# Tuning a minibinder against a ribosomal protein acetyltransferase

The target is [ribosomal protein bS18]-alanine N-acetyltransferase from Eubacteriales, and the binder is a 70-residue helical minibinder.

Target sequence: MTCPDLVIRAATVQDLDDLVRLEKICFNIPWSRESLANELTANLRARVLVAEQSSGLLVGYLSGWVVLDELQINNIAVDPESRRKGIGRCLLRQMIAMAESENLSSIFLEVRERNRAARSLYASLGFLPVGGRRAYYADTGEDAVILLKKIGDN

Starting binder: SEEELEANNRELIAKIDALIELVEERERNGPSEELDEAFASLVWEAVKLIRQRPVDEELIVELFEVVQLV

This is the structural model for those sequences.
């Protein structure tokens, strides 16, 4: 599976219904409609990308906050029925390009320690494990790894 | 429950207050690598809280506003 059948674009308020849907199918504790609306309209530090099929169906999204000169990725969601099609990679590539265009210094994300497929994907995109920031996983007790990609050093 | 919501809100308020103190210190003493890492790390923790546990929506807006100060 490849990116050519997808449009990766910035989310708008018109995507709200689809983002609410994706939250509910992807997460045990979905973010509220009001929080998603604030992310899209009031939060100037938010960066939200959606993955849209040619049919117009949203099959994934990625969100993060710009904090000082770093991008903190908060969420990567891919519709379970659309997994294994490279959607997460496409979202991440576009977010990396956006961080580069905004002259940010770095991108941070968190991944569960046991999720070897996601860790392999992130490593292939230049994300490396770092110390100094504690990972949090409130619901499971499972260890997580904080990964950093530096921007501008290749 | 209402008690869980209130506990989550108190935790988020404490993080927001600590972020404000870091902003004020940054204003007094200028940016430093240590201050900016502490700020970014605390934002990271606050965002994980709001993604994983229910909180009052107004506090999420307050968190965003504080992050925007720097």
């Amino acid at each position: 599976m490849t990116c050519p059948d997808l449009v990766i674009r910035a989310a708008t308020v018109q995507d709200l219904d689809d983002l609410v849907r994706l939250e509910k199918i992807c997460f045990n504790i979905p973010w509220s409609r009001e929080s998603l609306a604030n992310e899209l309209t009031a939060n100037l530090r938010a960066r939200v990308l959606v993955a849209e099929q040619s049919s117009g169906l949203l099959v994934g999204y990625l969100s993060g906050w710009v904090v000082l000169d770093e991008l903190q990725i908060n969420n990567i969601a891919v519709d379970p029925e659309s997994r294994r099609k490279g959607i997460g990679r496409c979202l991440l590539r576009q977010m990396i390009a956006m961080a580069e265009s905004e002259n940010l210094s770095s991108i941070f994300l968190e991944v569960r320690e046991r999720n070897r497929a996601a860790r392999s994907l992130y490593a292939s995109l230049g994300f490396l494990p770092v110390g100094g920031r504690r990972a949090y996983y409130a619901d499971t007790g499972e260890d997580a790894v904080i990964l950093l990609k530096k921007i501008g050093d290749n | 429950s209402e008690e869980e919501l209130e506990a989550n809100n108190r935790e988020l308020i404490a993080k927001i207050d600590a972020l404000i103190e870091l902003v004020e210190e940054r204003e007094r003493n200028g940016p430093s690598e240590e201050l900016d890492e502490a700020f970014a790390s605390l934002v990271w923790e606050a965002v994980k809280l709001i993604r994983q546990r229910p909180v009052d929506e107004e506090l999420i807006v307050e968190l965003f506003e504080v992050v925007q100060l720097v």

The binder's second helix lies across the target's strands, near Trp65, Val67, Gln72 and Phe108. Its third helix faces the target's stretch from Ser32 to Arg45.

Every structure here is modeled, and every binding outcome is a prediction rather than a measurement. Each design makes swaps in the incumbent, the best binder so far, and replaces it only if it comes out ahead.

## Design 1

If Val43→Tyr is applied to the binder, predicted binding drops sharply. Val43, on the second helix, rests against the target's Val67. With tyrosine, the model finds no reliable way to dock the binder, suggesting that the ring is too big.

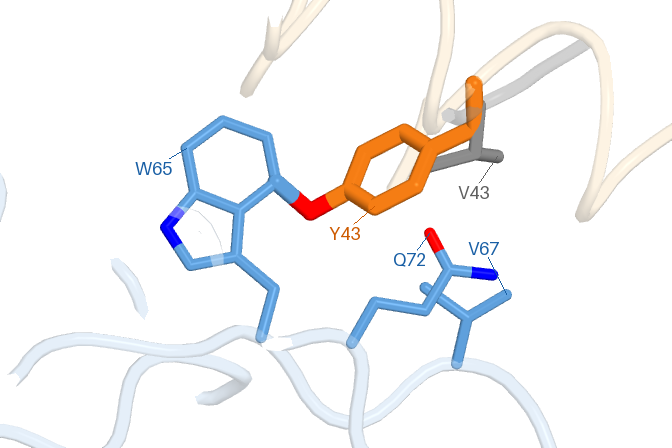
Val43→Tyr near the target's Trp65, Val67 and Gln72, with the old side chain gray, the new one orange and target residues blue. These views use one predicted model apiece and draw its polar contacts as dashes; only those that persist from model to model count as bonds in the text.

## Design 2

The Asp36→Ser + Glu45→Asp + Glu57→Asp + Ile60→Pro variant is predicted to bind far more weakly than the incumbent. The binder shifts, and Asp57 lacks the hydrogen bonds that glutamate made to the target's Ser32 and Ser35. Proline may distort the third helix, though no swap can be singled out.

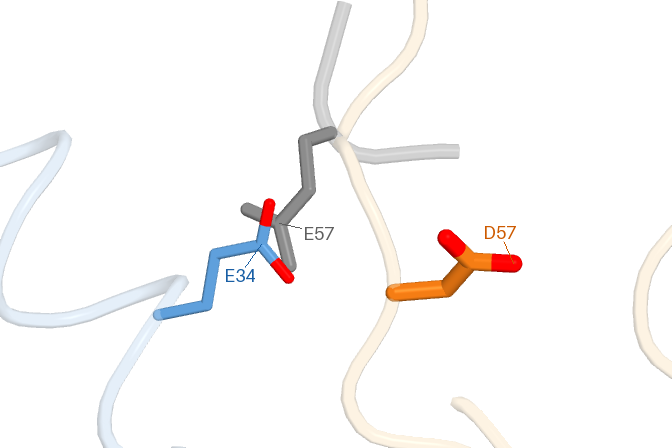
Glu57→Asp by the target's Glu34, with the old binder laid onto the new pose.

## Design 3

Carrying Asp36→Glu, the binder is predicted to bind less well. Both acids lean on the target's Leu68 from the second helix, so the contacts don't explain the loss.

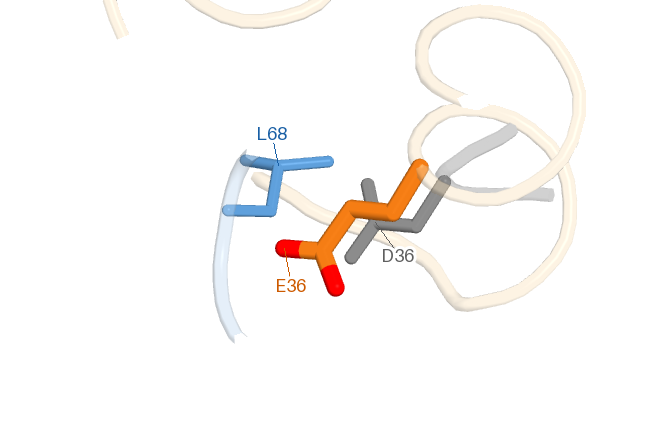
Asp36→Glu beside the target's Leu68.

## Design 4

Phe64→Gln: a better binder, by prediction. On the third helix, phenylalanine lay against the target's Ala42 and Asn43. Glutamine instead hydrogen-bonds to the target's Asn38, Glu39 and Ser35 backbone while touching Trp65. An amide can both donate and accept hydrogen bonds, which likely suits this polar patch. This becomes the incumbent.

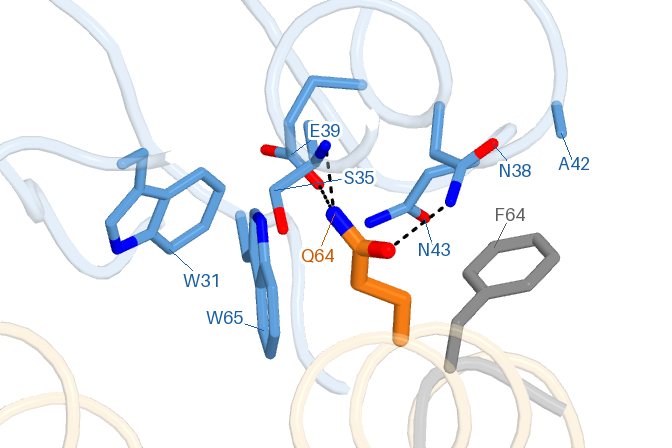
Phe64→Gln among the target's Ser35, Asn38, Glu39, Ala42, Asn43 and Trp65.

## Design 5

Per the model, Ala38→Leu + Glu45→Asp probably leaves recognition of the target intact. Binder position 38 makes no lasting contact either way, and either acid at 45 only grazes the target. The binder's Glu37 loses its salt bridge to the target's Arg133 at no apparent net cost. The incumbent stays.

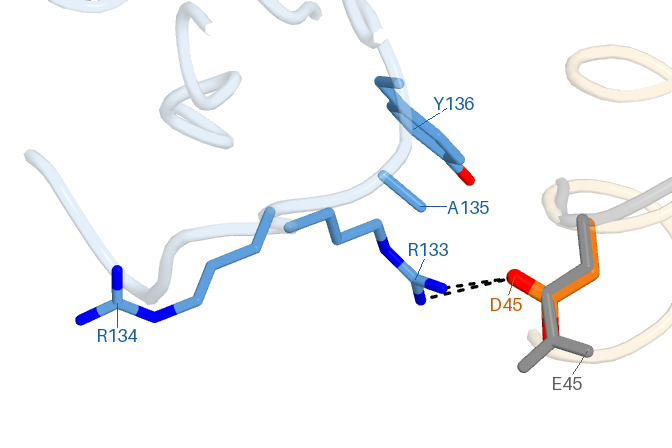
Glu45→Asp near the target's Arg133 through Tyr136.

## Design 6

With Leu42→Tyr + Trp44→Leu + Arg51→Tyr + Gln68→Thr, predicted binding falls steeply. The binder's Trp44 spreads over the target's Gln72, Phe108, Leu109, Glu110, Tyr136 and Ile146, of which leucine keeps only Gln72. Tyr51 also gives up the salt bridge to the target's Glu23, and Thr68 scarcely reaches the target. Each loss could contribute.

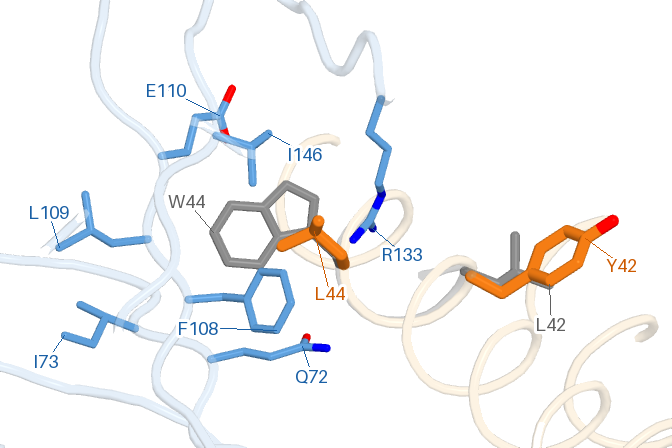
Trp44→Leu and Leu42→Tyr, with the target's Gln72, Phe108, Leu109, Glu110 and Ile146.

## Design 7

Built from the incumbent, Glu37→Arg + Ala40→Val + Val43→Ala + Glu57→Asp is expected to be a much weaker binder. Arg37 cannot pair with the target's Arg133 as glutamate did, and Ala43 no longer reaches the target's Trp65. Val40 adds packing on the target's Val67 and Leu68, apparently too little to compensate.

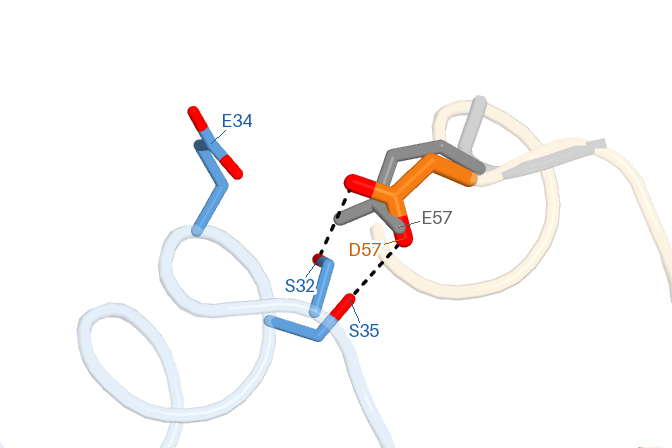
Glu57→Asp beside the target's Ser32, Glu34 and Ser35.

## Design 8

With Val43→Trp, the binder's predicted affinity is greatly impaired. Tryptophan still touches the target's Trp65 and Val67, but the binder's Leu63 comes off that Trp65 and Glu57 loosens its hold. As with tyrosine, bulk seems to be the problem, perhaps wedging the surfaces apart.

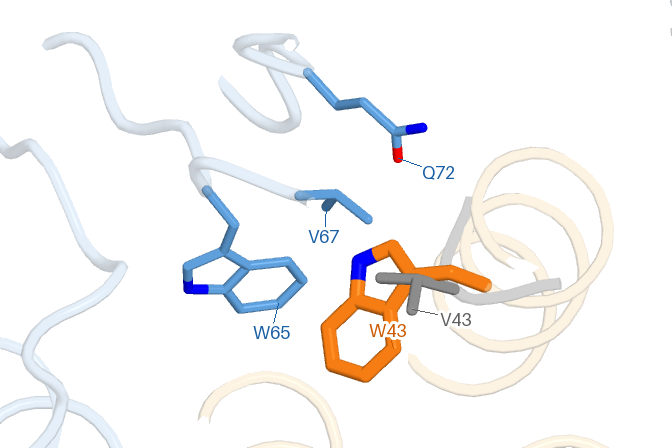
Val43→Trp with the target's Trp65, Val67 and Gln72.

## Design 9

Ile60→Lys + Val67→Pro: a far worse binder in the model, with no dependable docking. The binder's Val67 had nestled against the target's Arg45 and Trp65. Proline may disrupt the third helix there, although the new charge at 60 could also matter.

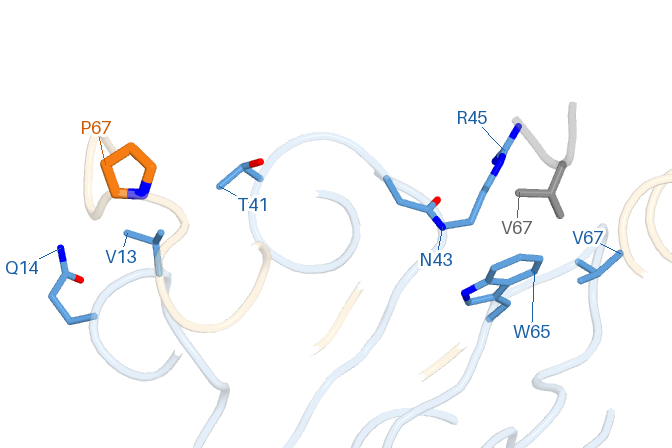
Val67→Pro near the target's Arg45 and Trp65, with the variant laid onto the earlier pose.

## Design 10

The model suggests that Asp36→Glu + Ile50→Tyr impairs recognition. Tyr50 sits on the target's Trp31 just as isoleucine did, while the binder's Glu57 loses its bonds to the target's Ser35. Glu36 was already unfavorable alone, so tyrosine's share is unclear.

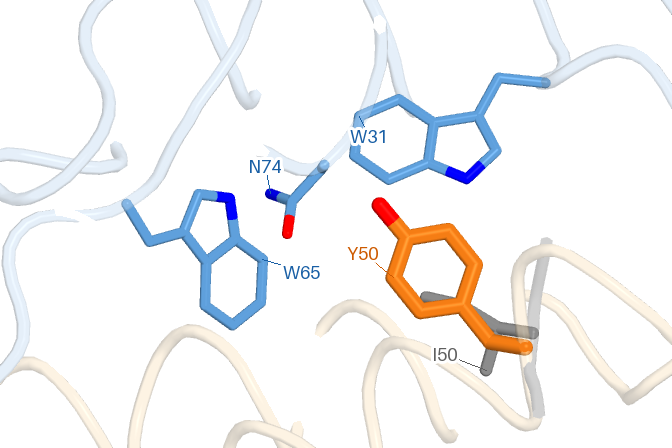
Ile50→Tyr near the target's Trp31, Trp65 and Asn74.

## Design 11

If Ala40→Lys + Val61→Ile is applied, predicted binding goes up. Lys40 keeps alanine's backbone hydrogen bond to the target's Gln72, lays its chain along the target's Val67 and Leu68, and forms salt bridges with Asp69 and Glu70. A greasy stem with a positive tip fits that surface well. Ile61 only brushes the target, so lysine is the likelier contributor, though it is not tested alone. Both swaps carry forward.

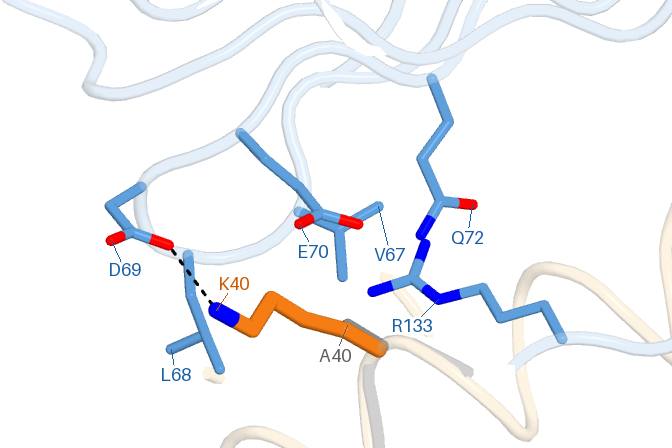
Ala40→Lys by the target's Val67, Leu68, Asp69, Glu70 and Gln72.

## Design 12

The Arg51→Trp variant is modeled as weaker than the incumbent. At the end of the second helix, arginine hydrogen-bonds to the target's Asn75 and the backbone of Asn74. Tryptophan packs against both and the target's Trp31 but loses those bonds, which seem to be worth more than the added surface.

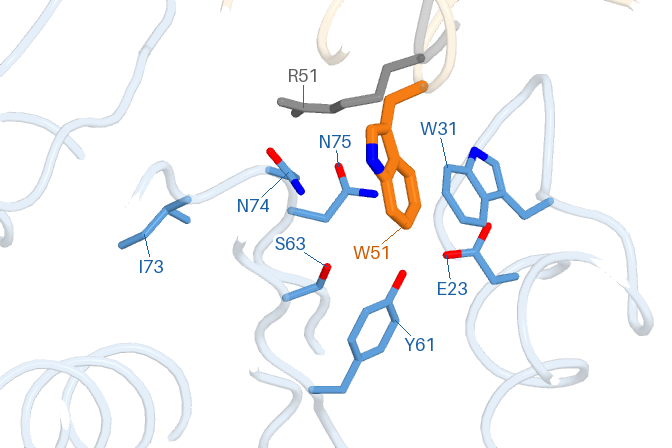
Arg51→Trp among the target's Glu23, Trp31, Asn74 and Asn75.

## Design 13

Carrying Asp36→Tyr + Arg51→Lys + Glu57→Pro + Leu63→Tyr, the binder is predicted to fare far worse. Lys51 misses the target's Asn75, Pro57 drops the bonds to its Ser32 and Ser35, and the binder's Lys40 loses its salt bridge to the target's Glu70. The tyrosines find no new partners, and blame cannot be divided.

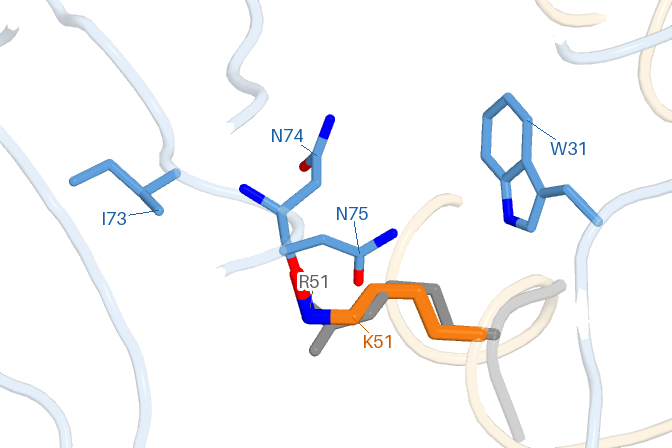
Arg51→Lys near the target's Trp31, Asn74 and Asn75.

## Design 14

Phe39→Trp + Glu45→Asp + Glu57→Thr + Val70→Met: stronger predicted binding. Thr57 keeps the hydrogen bond to the target's Ser32 while removing a negative charge beside its Glu34, plausibly easing repulsion. Trp39 and Met70 both touch the target's Leu68, as their predecessors did, while Asp45 gives up a salt bridge to its Arg134. The credit belongs to the set, which becomes the incumbent.

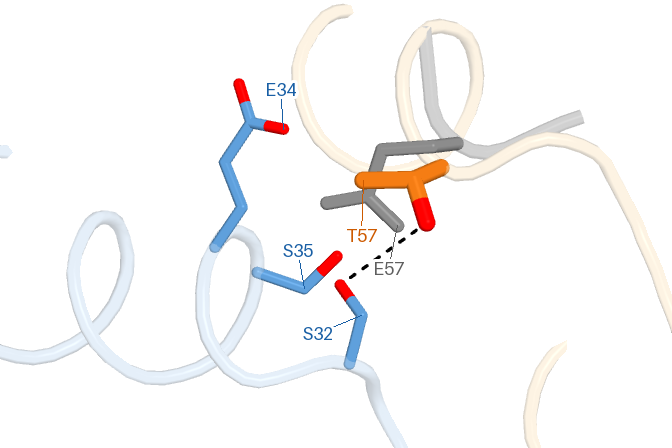
Glu57→Thr beside the target's Ser32, Glu34 and Ser35.

## Design 15

Per the model, Lys40→Trp + Gln52→His + Ile60→Lys + Ile61→Phe probably damages recognition severely. Trp40 reaches the target's Phe108 and Arg133 but forfeits the salt bridge to its Asp69. Lys60 and His52 largely withdraw from the target's Trp31 and Tyr137, respectively. The new aromatic contacts apparently cannot cover these losses.

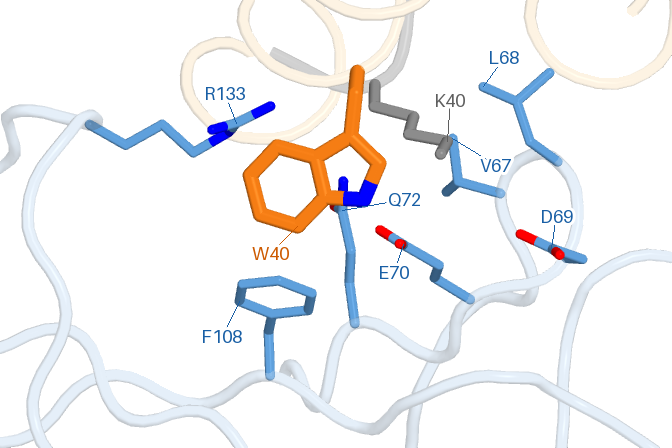
Lys40→Trp among the target's Val67, Asp69, Glu70, Phe108 and Arg133.

## Design 16

If Leu63→Gln is applied, predicted binding plunges, and no convincing complex forms. Leu63, on the third helix, lies against the target's Trp65. A polar amide is probably a poor cover for that ring, and may also unsettle the binder's own packing.

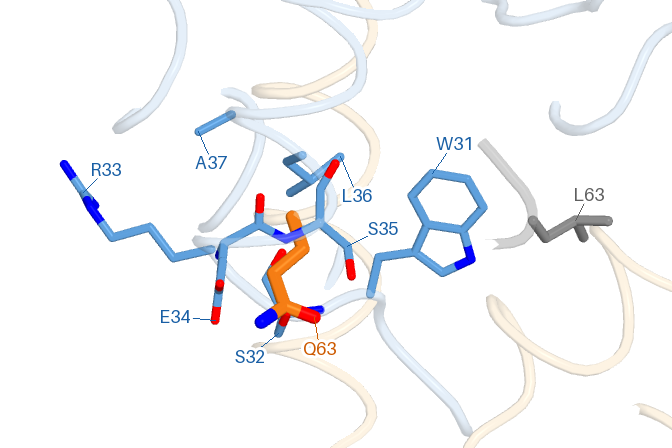
Leu63→Gln with the target's Trp31 through Ala37, the variant laid onto the earlier pose.

## Design 17

Made from the incumbent, Lys48→Tyr + Gln52→Val + Arg53→Tyr + Gln64→Tyr is a much weaker binder by prediction. Tyr48 gains contact with the target's Tyr137 but loses lysine's salt bridge to Glu110. Tyr64 keeps a hydrogen bond to the target's Glu39 but none to Ser35 or Asn38. Trading polar pairings for rings may explain the drop.

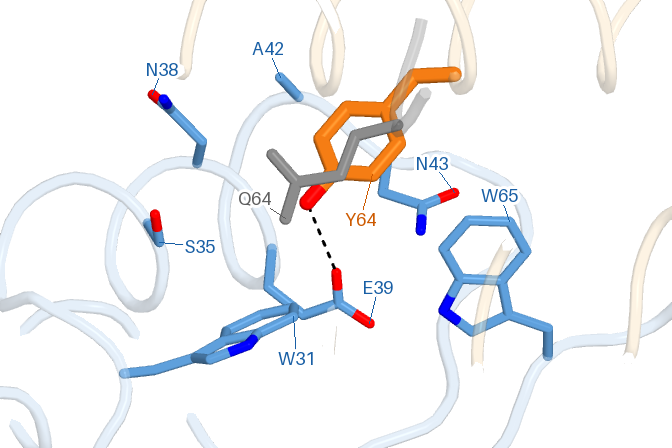
Gln64→Tyr among the target's Ser35, Asn38, Glu39, Asn43 and Trp65.

## Design 18

Carrying Gln64→Phe, the binder loses predicted affinity. The restored ring touches the target's Trp31, Ser35, Asn38, Glu39 and Trp65 but cannot hydrogen-bond. This mirrors design 4 and strengthens the case that the amide's bonds matter.

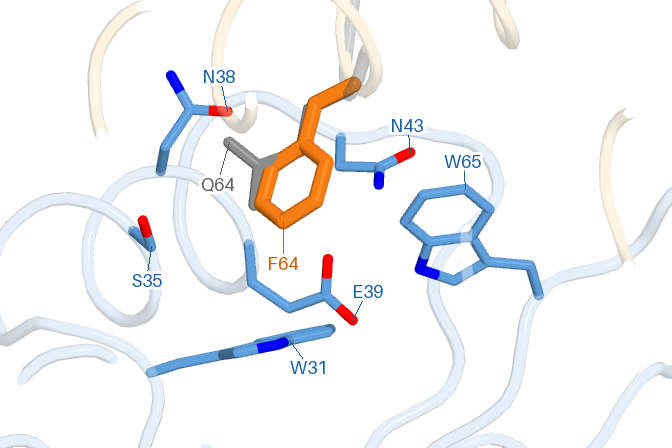
Gln64→Phe among the target's Trp31, Ser35, Asn38, Glu39 and Trp65.

## Design 19

Asp36→Val + Val43→Pro + Ile61→Val + Gln64→Tyr: a far worse predicted binder, which the model cannot place reliably. Proline lands mid-helix, where valine met the target's Trp65 and Val67, and the Gln64 amide is gone. Either could hurt, as could the other swaps.

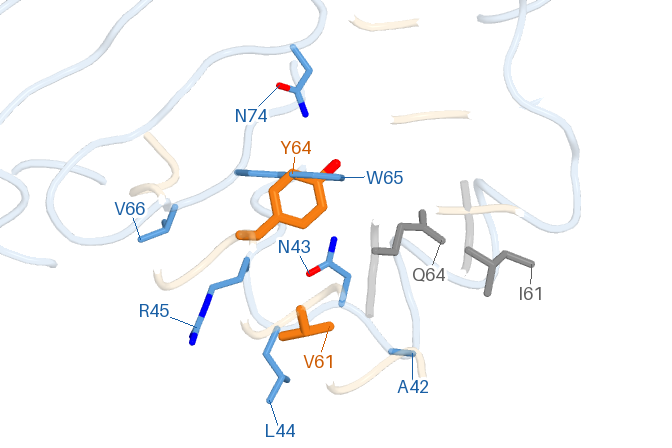
Gln64→Tyr and Ile61→Val near the target's Ala42, Asn43 and Trp65, with the variant laid onto the earlier pose.

## The final binder

Design 14 is the best overall, with a confidently modeled interface and far better predicted binding than the start. It carries Phe39→Trp + Ala40→Lys + Glu45→Asp + Glu57→Thr + Val61→Ile + Phe64→Gln + Val70→Met.

Final binder: SEEELEANNRELIAKIDALIELVEERERNGPSEELDEAWKSLVWDAVKLIRQRPVDTELIIELQEVVQLM

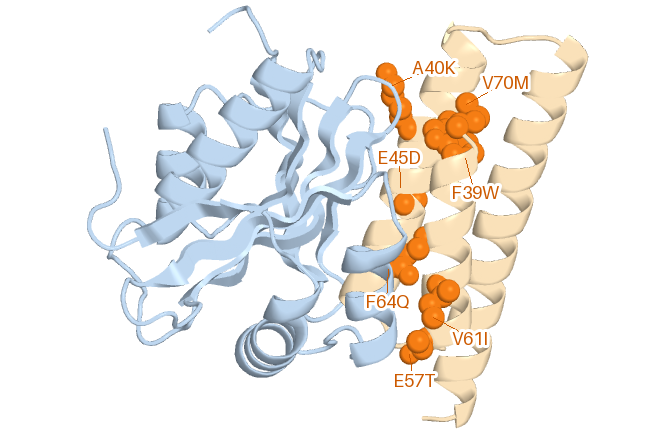
The final complex, with the target pale blue, the binder pale orange and side chains that differ from the start as orange spheres.

## What this target wants

The predictions favor compact hydrophobic side chains against the target's Trp65 and Val67, notably the binder's Val43 and Leu63. Around them, they favor hydrogen bonding: Gln64 for the target's Ser35, Asn38 and Glu39, and Arg51 for its Asn75 and nearby Glu23. Single swaps support all four positions.

On evidence from combined swaps, they also favor a broad Trp44 over the target's Phe108 to Glu110, positive Lys40 and Lys48 by its Asp69 and Glu110, and a neutral Thr57 beside its Glu34.

The predictions argue against large rings at binder position 43, glutamine at 63, glutamate at 36, and aromatics in place of the hydrogen bonders at 51 and 64. Every design with a new helical proline also fares badly in the model, though always alongside other swaps.